Target, the acylphosphatase of Caldivirga maquilingensis: MGSGVRVRVIVKGIVQGVGFRSFIRRHATALGLTGYVRNLPDGESVEIVVSGPEDRVNELIKLAKRGPPAAVVDSVEVEPYEGVEDFTGFSVRYD

Starting nanobody (VHH): EVQLVESGGGVVQPGGSLRLSCAASGFTISSYNMYWYRQAAGIERELIASILKDGGTKYVDSVKGRFTISRDNSENTMYLQMNSLRAEDTGLYYCAKFEQREDSPTGGVYFFSYWGQGTLVTVSS

Predicted complex (target, then binder):
Amino acid sequence: MGSGVRVRVIVKGIVQGVGFRSFIRRHATALGLTGYVRNLPDGESVEIVVSGPEDRVNELIKLAKRGPPAAVVDSVEVEPYEGVEDFTGFSVRYD
Amino acid sequence: EVQLVESGGGVVQPGGSLRLSCAASGFTISSYNMYWYRQAAGIERELIASILKDGGTKYVDSVKGRFTISRDNSENTMYLQMNSLRAEDTGLYYCAKFEQREDSPTGGVYFFSYWGQGTLVTVSS
């Protein structure tokens, strides 16, 4: 594989309202990854869309499985991201 | 060992057609979502088509209506039928498979990608 992958990660559990999104943004930024994180409307899931080197993406996935102290992560599911948006940084989204 | 081998690329005039093949070994192709990507010179790979385990298909807008992804489970092979080809379709075409694994004692989740070597499509007059 070349230098980067682009994936969508769905984290389910007690992951909204527990500082999950800012936890992910902080770590993704430190890893030099681009993309976004947002709460999904189901009240129990967070979506992470992330682009970058596969080893660094895997490190973010490991952190997401653990979560911040208040979170309870039930599952993490990863799939290739089919969107065409180019990202310049890593952000929290509310939409 | 997982292997993906693309074939069927070549030189074709605008408006022409090509059919790409992705022969898979080391896994059963129908058990995974499968993907076609393309890479034009100097840019990152672009996902263009997918075929899901359940048979559902998805396409990016730039190829919708012109490209058709399919698979033949008896041959363990995925295809991309490309019609009405345009100059902007020129590039190296890859098939891909992805896998999520869990590391038992830690519960860690890992994402792995598998790619072929690519097959070159050149659309020129």

The site combined a helical stretch of the target, including Glu54, Asn58, Ile61 and Lys65, with the strand residues Val5, Val7 and Val76 to Pro80, and a loop carrying Glu82. Residues are numbered sequentially along each chain, not by an antibody scheme.

In the starting design, CDR3 of the binder supplied most of the interface. Its Gln100 hydrogen-bonded to the target backbone at Val76 and Val78, and its Val109 lay against Ile61, Lys65 and Val76. Binder Phe111 covered Val7 and Val78 while its backbone bonded to Asn58, and binder Ser113 held Glu54 through both backbone and side chain. The binder's Tyr35 and Phe98 rested on target Pro80, while its Leu47 and Lys58 met Glu82, the lysine through a salt bridge.

All structures and shifts in binding described here came from computation, not from experiment. Each variant was compared with the best design up to that point, called the parent sequence.

## Variant 1: G56T

G56T, in CDR2, left predicted binding about the same. Neither the glycine nor the threonine had a lasting contact with the target, so the added hydroxyl and methyl groups apparently had nothing to engage. The change was not kept.

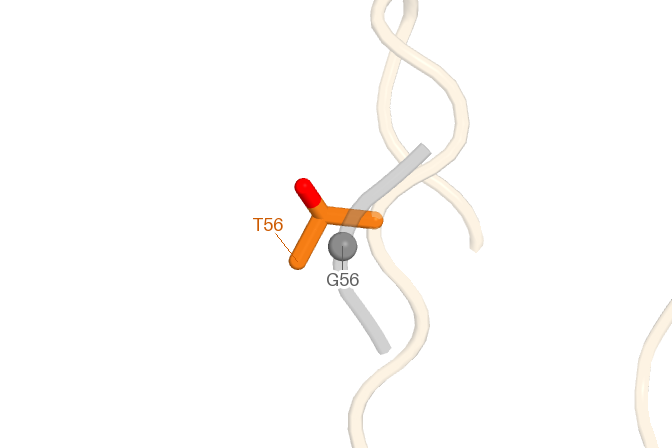
G56T, with the old side chain in gray and the new in orange; target residues, blue in close-ups, are here too distant to be drawn. The close-ups each come from a single predicted structure, whose polar contacts are dashed; the description keeps to bonds found in a majority of the models.

## Variant 2: F98W

With F98W in CDR3, the modelled interface was neither better nor worse. The phenylalanine had rested on target Pro80, and the larger indole also reached Val7 and Glu79. Binder Glu44 gained a salt bridge to target Arg6, and binder Phe111 spread onto Val5 and Glu54. These added contacts brought no net benefit, and Phe98 stayed.

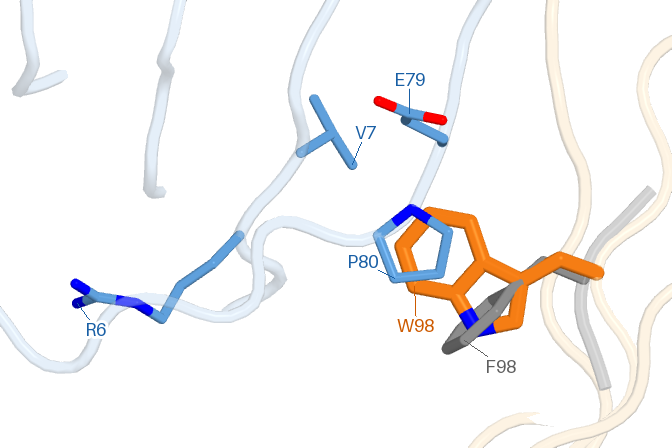
F98W with target Arg6, Val7, Glu79 and Pro80.

## Variant 3: P105S and G107K

The variant carrying P105S and G107K, both in CDR3, was predicted to bind more tightly. Position 105 had no stable contact before or after. Gly107 had only grazed target Lys65, whereas Lys107 hydrogen-bonded to it through the binder's backbone, and binder Glu102 gained a salt bridge to the same lysine.

Replacing a proline and a glycine alters the shapes a loop can adopt, so the loop may have settled better around Lys65. Neither change was tested alone, and both entered the parent sequence.

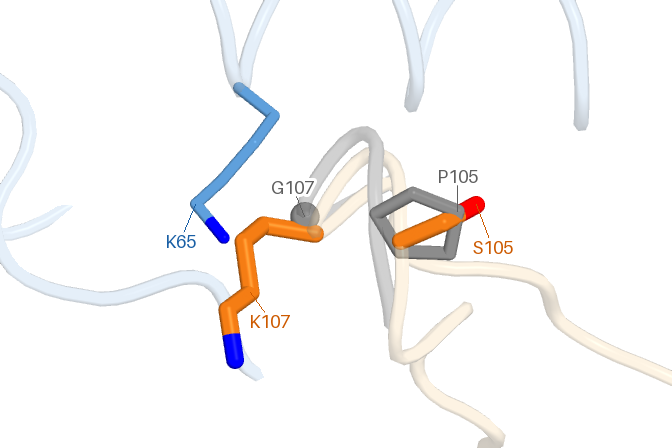
G107K and P105S with target Lys65.

## Variant 4: L52K

L52K, in CDR2, improved the modelled interface. The leucine had made no persistent contact, but the lysine formed a salt bridge with target Glu82, already the partner of binder Lys58. Binder Phe111 also picked up target Glu79. A long, positively charged side chain probably suited this position because it could reach an acid that leucine could not use. Lys52 was carried forward.

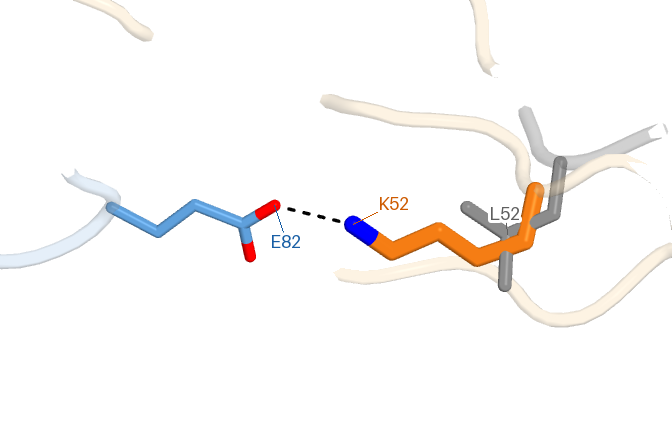
L52K with target Glu82.

## Variant 5: E102Q and F112H

Combining E102Q and F112H in CDR3 made little difference to predicted binding. The neutral Gln102 gave up the salt bridge to target Lys65, and the backbone bond from binder Lys107 went too. His112, like the phenylalanine, only brushed target Glu54. Unless the histidine offset a loss, these polar links to Lys65 were worth little, and they may not have been the reason for the gain in variant 3. The parent sequence was retained.

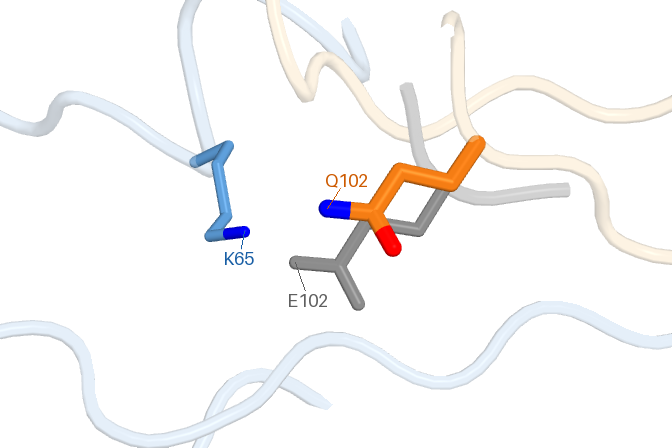
E102Q with target Lys65.

## Variant 6: Q100Y

After Q100Y in CDR3, the nanobody was predicted to bind much more weakly. Gln100 had hydrogen-bonded to the backbone of target Val76 and Val78, while the tyrosine variant could not be placed reliably on the target. A glutamine amide can both donate and accept bonds along an exposed strand, an arrangement that a bulky phenol probably could not reproduce. Gln100 stayed.

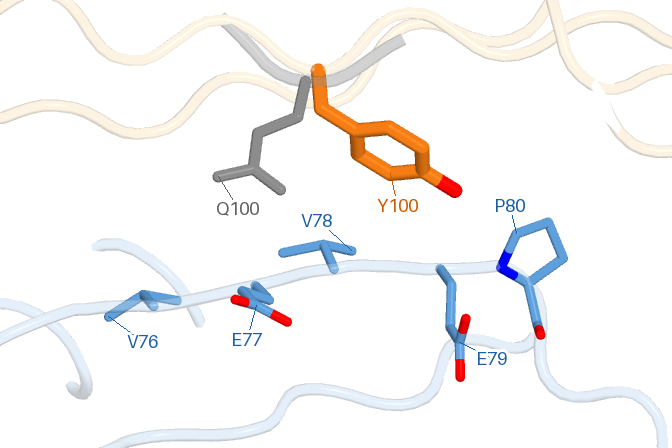
Q100Y with the target strand from Val76 to Pro80.

## Variant 7: Y35G

The modelled interface deteriorated sharply with Y35G in CDR1. The tyrosine had lain against target Pro80, a favorable pairing of aromatic and proline rings, and glycine left no side chain to do so. Losing that support was a plausible cause, although no dependable binding geometry emerged to confirm it. The change was dropped.

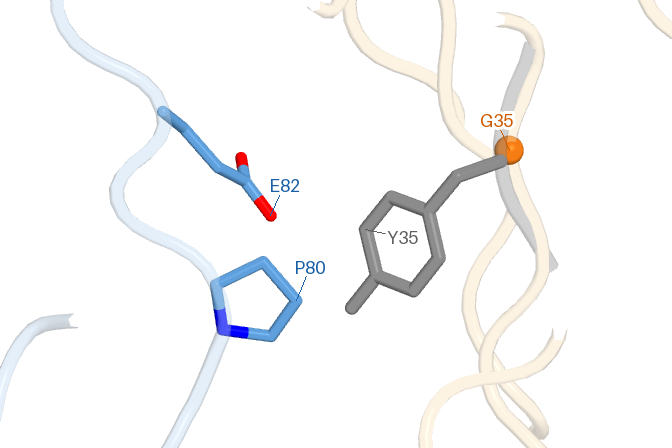
Y35G, laid onto the pose of the parent sequence, with target Pro80 and Glu82.

## Variant 8: S50Q

S50Q, in CDR2, greatly weakened predicted binding. Ser50 had sat at the edge of contact with target Glu82, and the glutamine found no steady partner. Binder Lys52 lost its salt bridge to Glu82 and Phe111 lost Glu79, although binder Glu46 now touched target Val84. The longer side chain may have crowded the space around Glu82 and shifted the binder, so a residue with almost no contact could still be limited in size. The serine was kept.

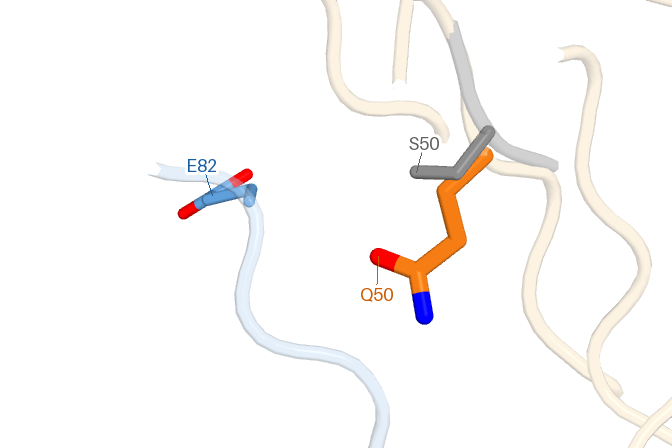
S50Q with target Glu82.

## Variant 9: V109Y and F111V

Together, V109Y and F111V in CDR3 made the modelled interface far worse, and neither was kept. In the parent sequence, Val109 had fitted against target Ile61, Lys65 and Val76, and Phe111 had spanned Val5, Val7, Val78 and Glu79. The variant yielded no trustworthy pose. Tyrosine may have been too large for the first patch, or valine too small for the second, but the two effects could not be separated.

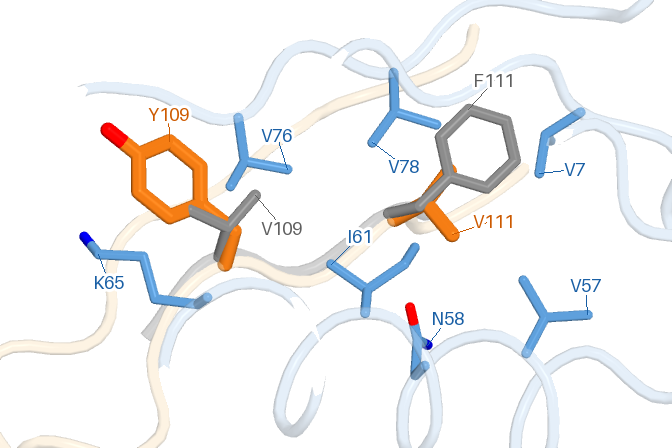
F111V and V109Y with target Val7, Val57, Asn58, Ile61, Lys65, Val76 and Val78.

## Variant 10: F98M

The CDR3 variant F98M was predicted to bind more weakly. Methionine still lay on target Pro80, and binder Gln100 gained packing against Val78. However, the salt bridges from binder Lys52 to Glu82 and from binder Glu102 to Lys65 disappeared, as did the contact of Phe111 with Glu79. A flexible chain perhaps positioned the surrounding interface less well than the flat phenyl ring. Phe98 remained.

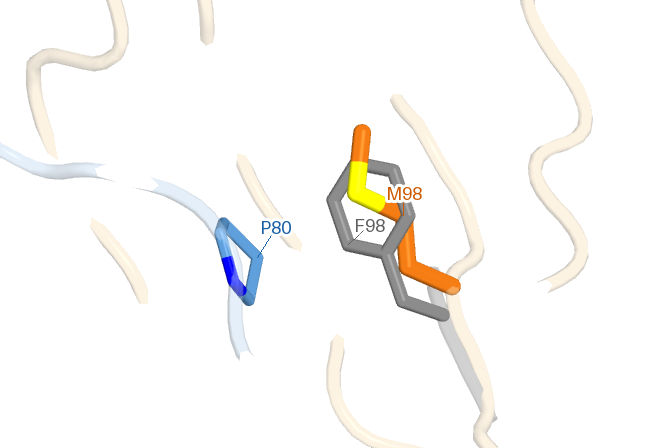
F98M with target Pro80.

## Variant 11: K52L and K58R

Pairing the reversion K52L with K58R, both in CDR2, caused the modelled interface to deteriorate. Arg58 preserved a salt bridge to target Glu82, but Leu52 could not, and binder Phe111 again lost Glu79. This undid the contacts gained in variant 4, which pointed to position 52 as the likelier cause. The pair was not adopted.

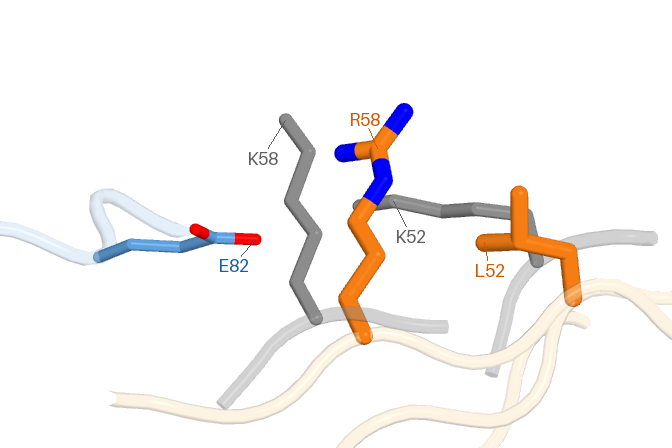
K58R and K52L with target Glu82.

## Variant 12: K58R

On its own, K58R left predicted binding essentially level. The arginine kept the salt bridge to target Glu82 and also packed against it, while binder Ser50 gained a hydrogen bond to that glutamate. Either basic residue therefore seemed acceptable at position 58, which supported the loss of Lys52 as the cause of the decline in variant 11. The parent sequence kept Lys58.

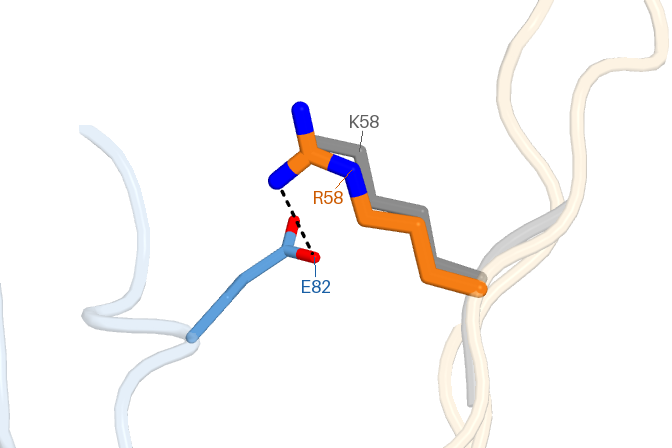
K58R with target Glu82.

## Variant 13: E102D and F111G

Predicted binding fell steeply when E102D and F111G were made in CDR3, and both were discarded. The variant had no reliable placement on the target. Aspartate shortened the side chain that had reached target Lys65, and glycine removed the ring covering Val5, Val7 and Val78. Because variant 5 had lost the Lys65 salt bridge without evident cost, the missing ring was the more probable cause, though it was not isolated.

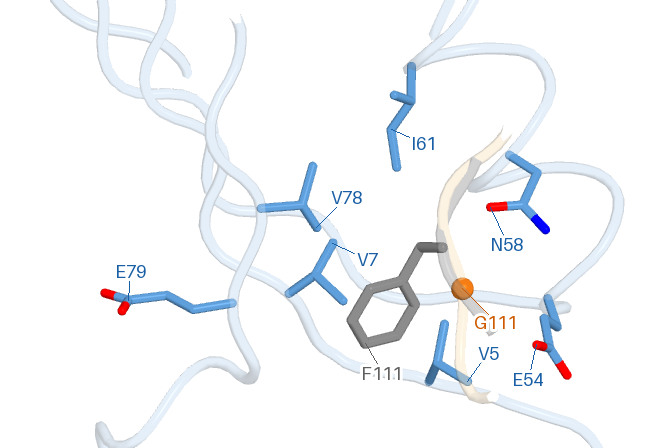
F111G with target Val5, Val7, Glu54, Asn58, Ile61, Val78 and Glu79.

## Variant 14: F98W

F98W was made again, now alongside the inherited Lys52, Ser105 and Lys107, and the modelled interface deteriorated severely. As before, the indole extended from target Pro80 to Val7 and Glu79. Binder Phe111 left Glu79 for the helix residues Glu54, Val57 and Asn58, and binder Lys52 lost its salt bridge to Glu82.

The larger ring may have imposed an arrangement incompatible with that bridge, which had not existed in variant 2. Removing Lys52 in variant 11 had cost less, however, so this was at most a partial explanation. A change that was neutral in one background proved costly in another, and Phe98 stayed.

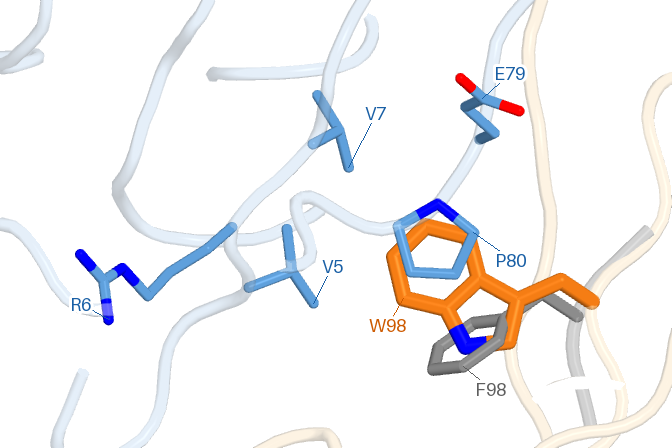
F98W with target Val5, Arg6, Val7, Glu79 and Pro80.

## Variant 15: Y35A

With Y35A in CDR1, the nanobody was expected to bind far more weakly. Alanine did not maintain the tyrosine's contact with target Pro80. Binder Lys52 switched its salt bridge from Glu82 to Glu79, Phe111 lost Glu79, and binder Lys58 came close to the like charge of target Arg8. Taken with Y35G, this suggested that the tyrosine ring kept the binder aligned on the target. The change was rejected.

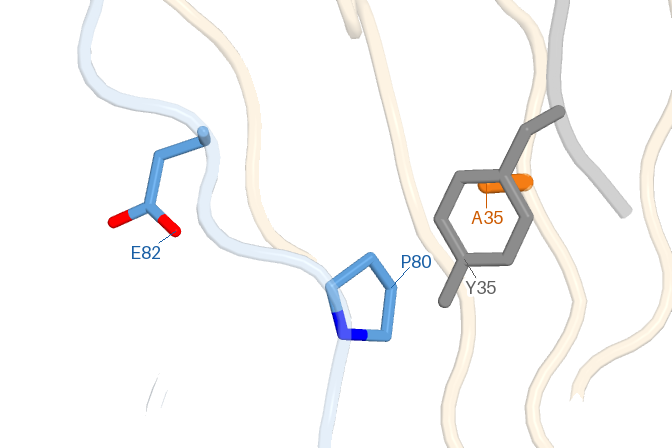
Y35A with target Pro80 and Glu82.

## Variant 16: Y110E

Y110E, in CDR3, weakened predicted binding. Both side chains made only marginal contact with target Asn58, but binder Lys107 lost its backbone bond to Lys65 and binder Val109 came away from Val76. The effect thus appeared indirect, with the tyrosine perhaps helping to hold the loop in shape. Tyr110 was retained.

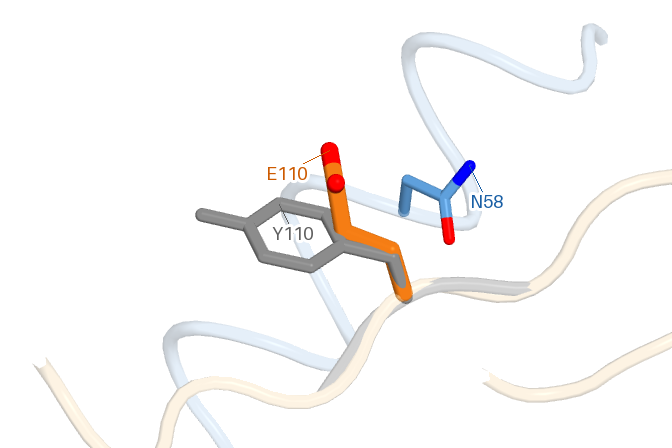
Y110E with target Asn58.

## Variant 17: F112I

The modelled interface improved with F112I in CDR3. Isoleucine, like phenylalanine, scarcely reached target Glu54, and the differences lay with its neighbors. Binder Tyr110 now rested on target Lys62, and Phe111 exchanged Glu79 for Glu54 and Val57. The smaller, branched side chain may have let the loop sit closer to the helix. Phe111 had moved similarly in variant 14, but here the Lys52 salt bridge survived. Ile112 joined the parent sequence.

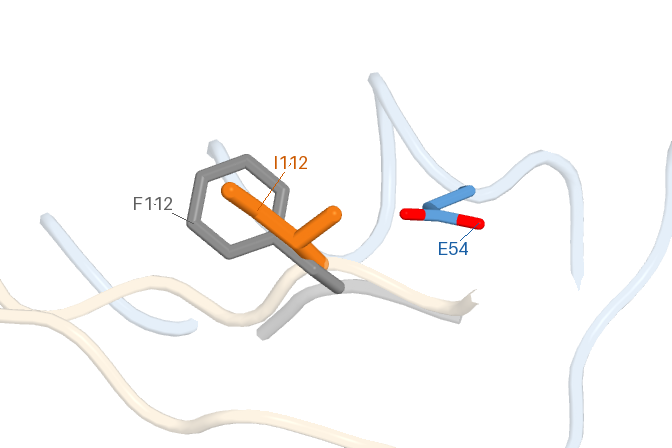
F112I with target Glu54.

## Variant 18: F98N and S113G

The CDR3 pair F98N and S113G was predicted to bind much more weakly, and no credible pose was obtained. Asparagine replaced the ring that had covered target Pro80. Glycine removed the hydroxyl that had bonded to target Glu54 and probably loosened the backbone. Either loss, or both, could have been responsible, and neither change was kept.

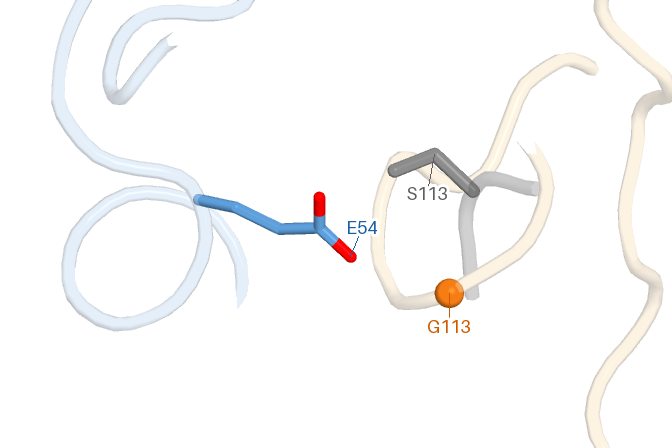
S113G, laid onto the pose of the parent sequence, with target Glu54.

## The resulting design and the target's preferences

The best design carried L52K, P105S, G107K and F112I. It was predicted to bind far more tightly than the starting nanobody, with a confidently modelled interface.

Final sequence: EVQLVESGGGVVQPGGSLRLSCAASGFTISSYNMYWYRQAAGIERELIASIKKDGGTKYVDSVKGRFTISRDNSENTMYLQMNSLRAEDTGLYYCAKFEQREDSSTKGVYFISYWGQGTLVTVSS

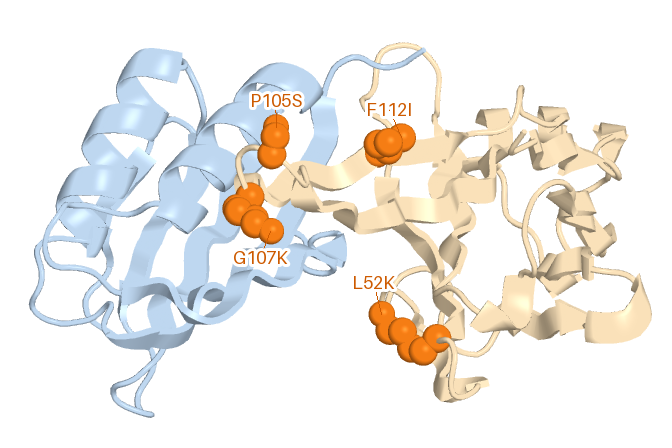
The whole final complex, with the target in pale blue, the binder in pale orange and the side chains that differ from the start as orange spheres.

The predictions favored a binder that covered the hydrophobic surface between the target's helix and strands. In the final design, binder Phe111 reached from Val5, Val7 and Val78 across to Glu54, Val57, Asn58 and Ile61. Beside it, a compact Val109 lay on Ile61, Lys65 and Val76, and Tyr110 on Asn58 and Lys62, with isoleucine preferred to phenylalanine at 112. Target Pro80 was best served by aromatic rings, tyrosine at binder position 35 and phenylalanine at 98.

Around this core, the favored polar groups were the binder's Gln100 amide on the backbone of Val76 and Val78, its Ser113 on Glu54, and a positive charge at 52 facing Glu82. Lysine and arginine did about equally well at 58, although that salt bridge was not among the final design's contacts. Ser105 and Lys107 helped as a pair, and the evidence for Val109, Phe111 and Ser113 likewise rested on their contacts and on paired changes.

The predictions argued against stripping the ring from binder position 35 or 111, placing bulkier residues at 50 or 100, using methionine or tryptophan at 98, or introducing glutamate at 110. Extra contacts alone were a poor guide, since several variants gained some while losing the link between Lys52 and target Glu82, and each of those was predicted to bind more weakly.